Client: The target is an HPr family phosphocarrier protein from Desulfobacterales: MRSPDMYSANVVVSNKLGLHARPAAQIAKRAERARAGVWLISGNEEADAKSVISILMLACQRGTVVTIRAEHRMDIEVLNNIKALIENDSL

The starting minibinder is: SEKEEIIERIRKGLKKIMFAKAQGLNAFLEELGIDEETKEKILEAFVNGLLEKKRKIIEKAEKLL

Backbone model:
Amino acid sequence: MRSPDMYSANVVVSNKLGLHARPAAQIAKRAERARAGVWLISGNEEADAKSVISILMLACQRGTVVTIRAEHRMDIEVLNNIKALIENDSL
Amino acid sequence: SEKEEIIERIRKGLKKIMFAKAQGLNAFLEELGIDEETKEKILEAFVNGLLEKKRKIIEKAEKLL
Repeated sequence: MRSPDMYSANVVVSNKLGLHARPAAQIAKRAERARAGVWLISGNEEADAKSVISILMLACQRGTVVTIRAEHRMDIEVLNNIKALIENDSL
Repeated sequence: SEKEEIIERIRKGLKKIMFAKAQGLNAFLEELGIDEETKEKILEAFVNGLLEKKRKIIEKAEKLL
């Protein structure tokens, strides 16, 4: 069970092509600013948000609910930036 | 069940192998100096192929075990 001070948000993938290479690269770039770990979770699969390959391996399609989890409160802004990237069809 | 545990171990092992192969391709593409958009598309195609291969391997393992 994770600590009560973990921060998470649910987001629906809006991009018609899903979390394909371009949005995966943008997510990883933003996640690199994080002071601690940031994760994307879909079903039973978990991806290091700093890894383009890990994100691609989630195979998230449009309409998939993804949970973004930041291990530390200091990374809430990074979490929110990633949420915006995933729910914005401009990716 | 024991069968389900074995299948899950195979799935996790395949995930590790796929990750390592994708990392190898990524490093090779960086060496070539190809533009980022092209590298991203090649890497994506490779990962999608690995995911489909993993699905087929797991399907066969489920029938054999």

Consultant: All structures and binding effects here are computed, and would need experiments to confirm them.

Client: Binder Lys15 forms a salt bridge with target Glu45 and rests against Met57. How would Lys15Tyr change engagement?

Consultant: Predicted engagement is about the same, so Lys15 stays. Tyrosine loses the salt bridge but keeps Met57, suggesting the charge pair is dispensable.

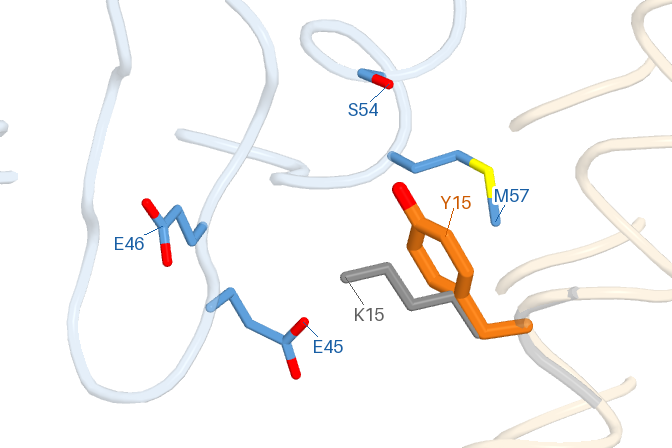
Lys15Tyr near target Glu45 and Met57, with the old side chain gray, the new one orange and target residues blue. In every panel, a dashed line is a polar contact in that particular model; the description keeps to bonds found in a majority of the models.

Client: Binder Glu40 grazes target Ala21, Arg22 and Ala25. How does binding shift with Glu40Ala?

Consultant: It shifts upward in the predictions, making this the running best. Binder Ala40 and Lys41 both settle against target Ala21, which may prefer a nonpolar neighbor to a carboxylate.

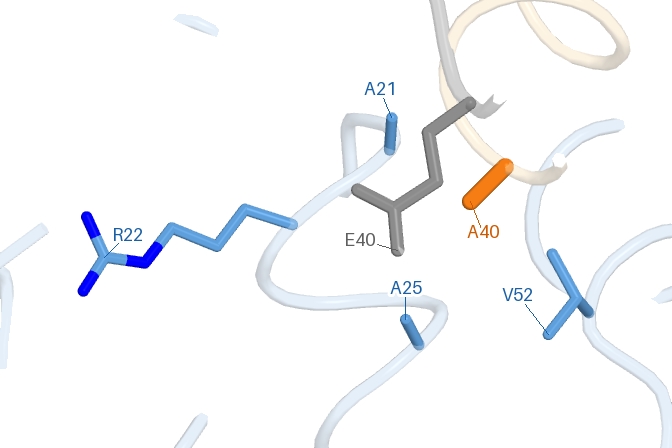
Glu40Ala with target Ala21, Arg22 and Ala25.

Client: Binder Glu37 brushes target Arg22, and binder Leu43 meets Ile53. Would Glu37Pro + Leu43Met tighten or loosen the grip?

Consultant: Loosen it, by prediction, so both are dropped. Methionine keeps target Ile53, proline makes no lasting contact, and binder Lys41 leaves Ala21. Either edit could be responsible.

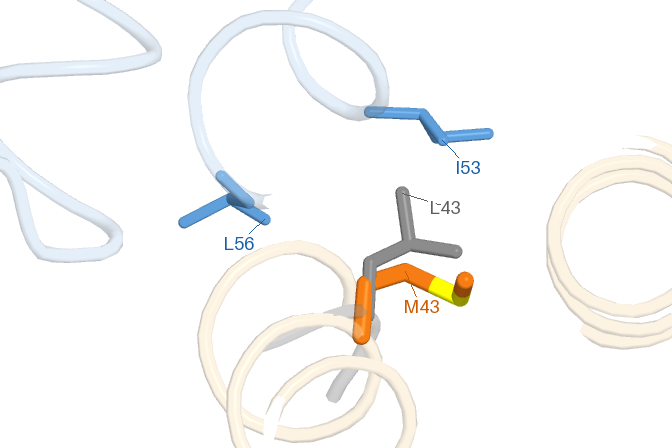
Leu43Met with target Ile53 and Leu56.

Client: Binder Lys15 contacts target Glu45 and Met57, and binder Ala40 contacts Ala21. True or false: Lys15Tyr + Ala40Tyr strengthens binding.

Consultant: True, predicted binding improves, and both join the running best. Tyr15 keeps only target Met57, while Tyr40 reaches Ala25 and Val52. Since Lys15Tyr alone was neutral, the ring at 40 probably helps by covering nonpolar surface.

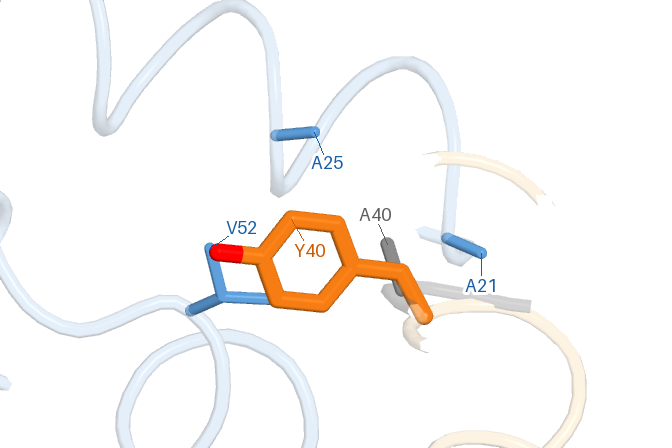
Ala40Tyr with target Ala21, Ala25 and Val52.

Client: Binder Phe19 lies against target Ile53, Ser54 and Met57. Binder Glu44 touches His20, Ala21 and Leu56, hydrogen-bonding to Ala21's backbone. Would Phe19Gly + Glu44Phe be worth keeping?

Consultant: No, predicted binding declines sharply. Glycine only skims target Met57, and Phe44 retains His20 and Leu56 without the hydrogen bond. Losing either the packing at 19 or that polar anchor could explain it.

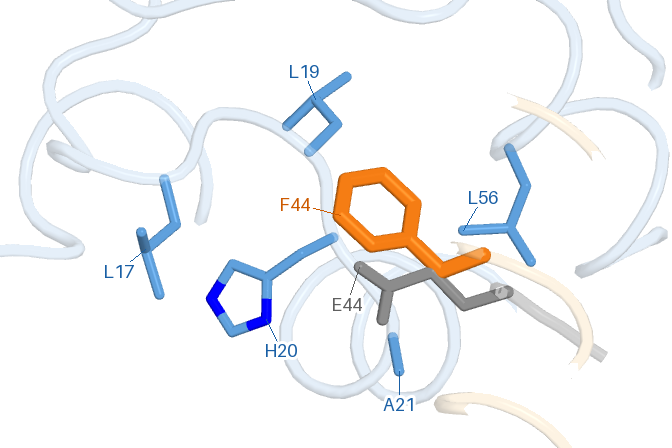
Glu44Phe with target His20, Ala21 and Leu56.

Client: Binder Asn26 just reaches target Ile53, and Glu44 has that backbone bond. How would Asn26Leu + Glu44Asp change engagement?

Consultant: It strengthens modelled engagement, giving a new running best. Leu26 nestles against target Ile53, while Asp44 keeps the Ala21 bond and adds one to His20. Better hydrophobic packing and a shorter acid may both contribute.

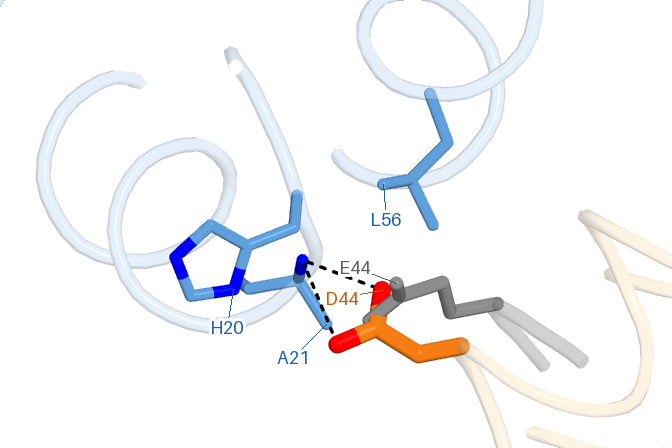
Glu44Asp with target His20, Ala21 and Leu56.

Client: Binder Phe28 and Lys41 have no stable target contact. Does binding shift with Phe28Lys + Lys41Glu?

Consultant: Predicted binding shifts upward, and both enter the running best. Neither new residue makes a lasting target contact, so the contacts don't explain the gain.

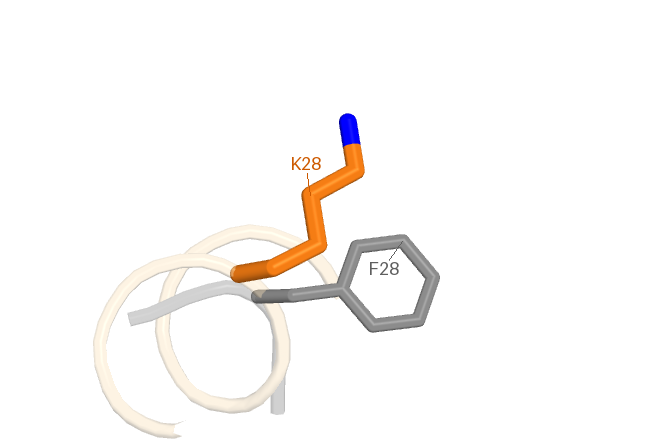
Phe28Lys, with no target residue close enough to draw.

Client: Binder Glu37 grazes target Arg22, and binder Leu51 sits against Met57. Would Glu37Arg + Leu51Met tighten or loosen the grip?

Consultant: Loosen it greatly, in the model, so neither is kept. Met51 still meets target Met57, but Arg37 finds no stable partner. Repulsion from target Arg22 is plausible, though the edits aren't separated.

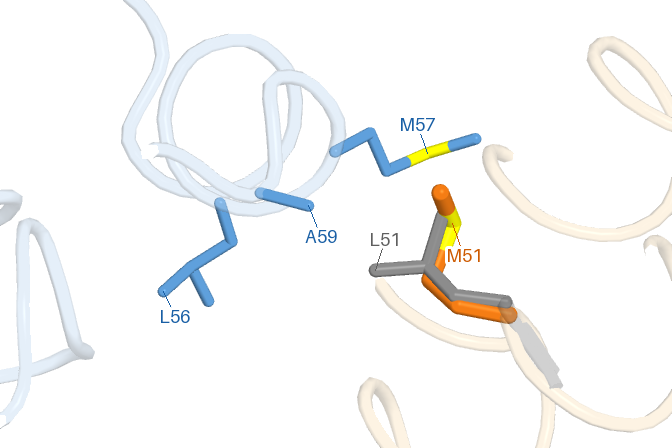
Leu51Met with target Leu56, Met57 and Ala59.

Client: Binder Tyr40 now covers target Ala21, Arg22 and Ala25. Binder Asp44 touches His20 and bonds to Ala21's backbone. True or false: Tyr40Asn + Asp44Glu strengthens binding.

Consultant: False; predicted binding gets weaker, and the running best stands. Glu44 keeps the bond and reaches target Leu56, but Asn40 only brushes Ala21, Ala25 and Val52. Lost ring coverage may be part of the cost.

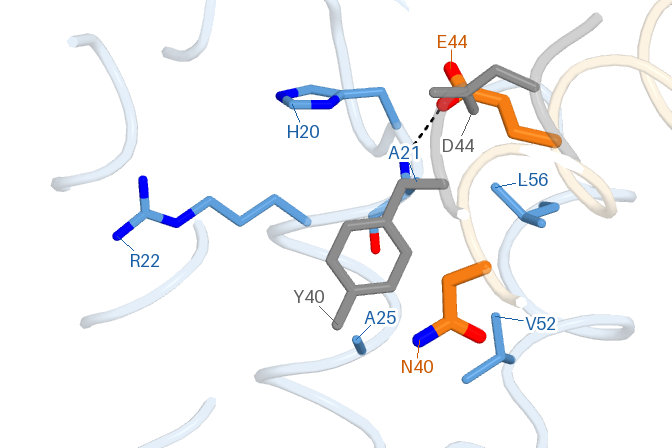
Tyr40Asn + Asp44Glu with target His20, Ala21, Arg22 and Ala25.

Client: Given binder Asp44's contacts with target His20 and Ala21, would Asp44Val be worth keeping?

Consultant: No, computed binding falls steeply. Valine touches target Ala21 and Leu56 but loses His20 and the backbone bond. This single edit suggests that nonpolar contact cannot replace the hydrogen bond.

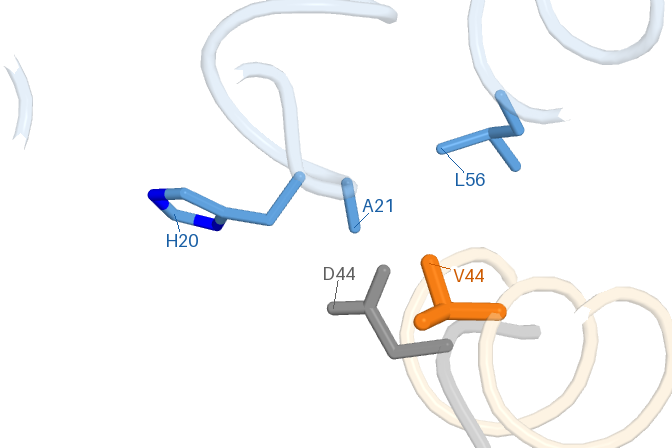
Asp44Val with target His20, Ala21 and Leu56.

Client: Binder Asp44 bonds to target Ala21, and binder Val47 touches Leu56. How would Asp44Glu + Val47Phe change engagement?

Consultant: It greatly weakens predicted engagement, so both are dropped. The bond survives and Phe47 adds target Met57, but binder Tyr40 loses Arg22 and binder Leu51 loses Met57. The bulky ring may disturb the fit.

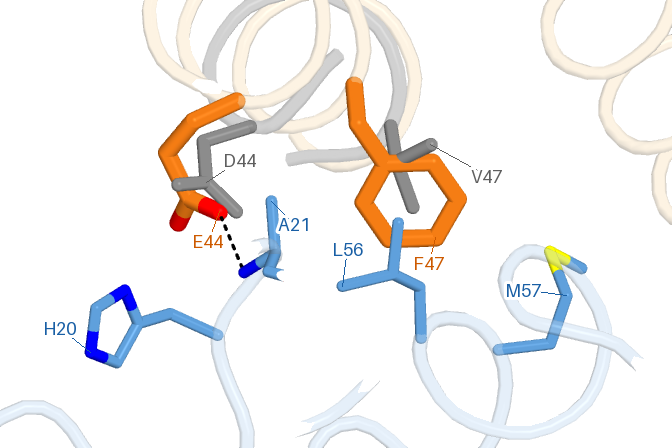
Asp44Glu + Val47Phe with target His20, Ala21, Leu56 and Met57.

Client: Binder Leu26 rests on target Ile53, with Asp44 at His20 and Ala21. How does binding shift with Leu26Asn + Asp44Glu?

Consultant: Downward, by prediction, so Leu26 and Asp44 stay. Asn26 hardly reaches target Ile53, Glu44 keeps its bond, and binder Tyr40 trades Ala21 and Arg22 for Val52. This reversal supports the earlier pair without showing which member matters more.

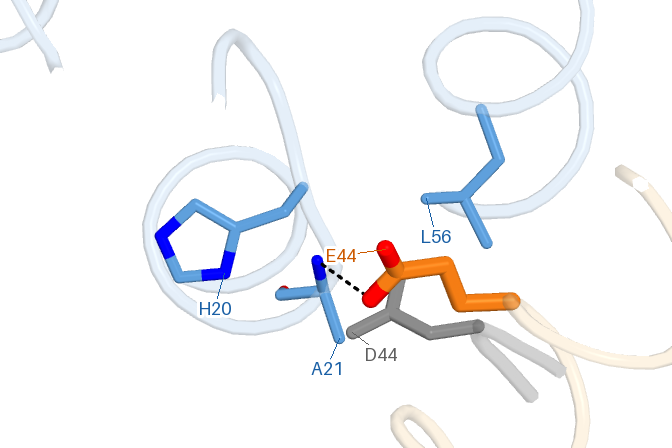
Asp44Glu with target His20, Ala21 and Leu56.

Client: Binder Tyr15 leans on target Met57, and binder Val47 on Leu56. Would Tyr15Ile + Val47Ala tighten or loosen the grip?

Consultant: It is predicted to loosen considerably, so neither is kept. Ile15 loses target Met57 and merely grazes Glu45, while Ala47 still meets Leu56. Both side chains shrink, probably thinning the packing.

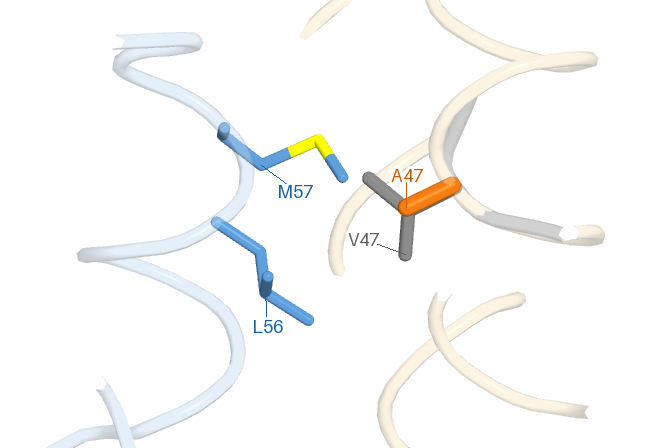
Val47Ala with target Leu56 and Met57.

Client: Binder Glu37 lightly touches target Arg22. True or false: Glu37Trp strengthens binding.

Consultant: False; modelled binding gets much weaker, and Glu37 stays. Tryptophan lies against target Arg22, while binder Tyr40 loses that contact. Every design replacing Glu37 fares worse, so its negative charge near the arginine may matter.

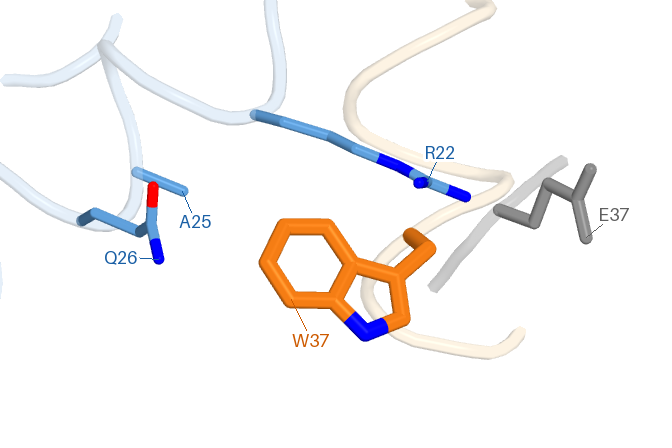
Glu37Trp with target Arg22, Ala25 and Gln26.

Client: Binder Tyr15 touches target Met57, while binder Lys54 has no lasting contact. Would Tyr15Asn + Lys54His be worth keeping?

Consultant: No, predicted binding declines. Asn15 keeps target Met57 and binder His54 gains no partner, but binder Phe19 loses target Ser54 and binder Leu51 loses Met57. Those losses may explain it, though either edit could cause them.

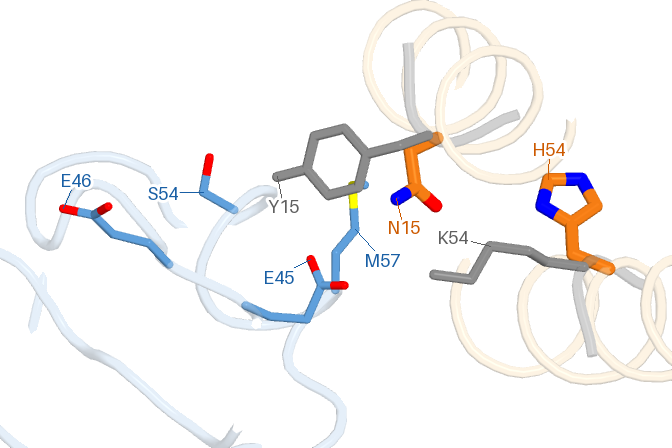
Tyr15Asn + Lys54His near target Glu45, Ser54 and Met57.

Client: Binder Val47 contacts target Leu56, and binder Leu51 contacts Met57. How would Val47Ile + Leu51Asp change engagement?

Consultant: It sharply weakens computed engagement, so both are dropped. Ile47 retains target Leu56, but Asp51 loses Met57. A carboxylate likely suits that greasy surface poorly, although isoleucine's extra bulk could also contribute.

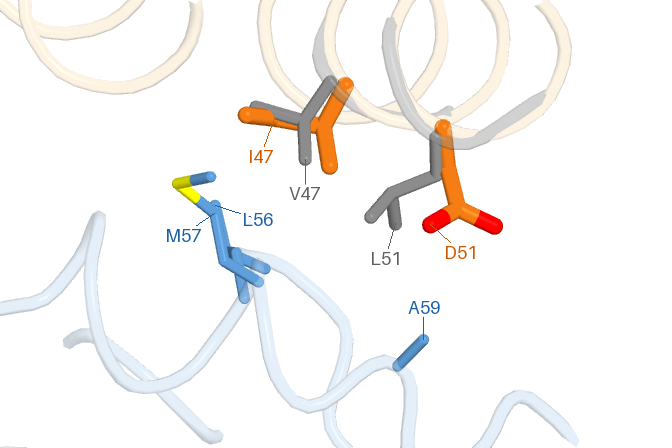
Val47Ile + Leu51Asp with target Leu56, Met57 and Ala59.

Client: Which design is best overall?

Consultant: The one carrying Lys15Tyr + Asn26Leu + Phe28Lys + Glu40Tyr + Lys41Glu + Glu44Asp. It is predicted to bind far better than the start, with a confidently modelled interface: SEKEEIIERIRKGLYKIMFAKAQGLLAKLEELGIDEETKYEILDAFVNGLLEKKRKIIEKAEKLL

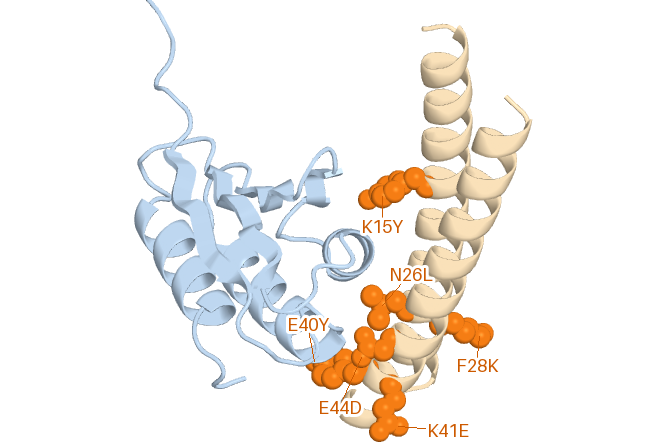
The final complex, with the target pale blue, the binder pale orange and the changed side chains as orange spheres.

Client: What does this target want from a binder?

Consultant: The predictions favor two helices covering target Ile53, Leu56 and Met57 with largely nonpolar side chains. Binder Phe19, Ala22, Gln23, Leu26 and Leu43 surround Ile53, Leu43 and Val47 meet Leu56, and Tyr15, Met18, Phe19 and Leu51 cover Met57.

Beside that patch, they favor a hydrogen-bond acceptor at binder 44 for target Ala21's backbone, aspartate in the best design. They also favor tyrosine at 40 over target Ala21, Arg22 and Ala25, and glutamate at 37 near Arg22. The salt bridge to target Glu45 appears optional.

They disfavor nonpolar residues at binder 44 and tryptophan at 37. Less certainly, since those edits come in pairs, they disfavor shrinking Phe19, resizing Val47 or putting a charge at 51.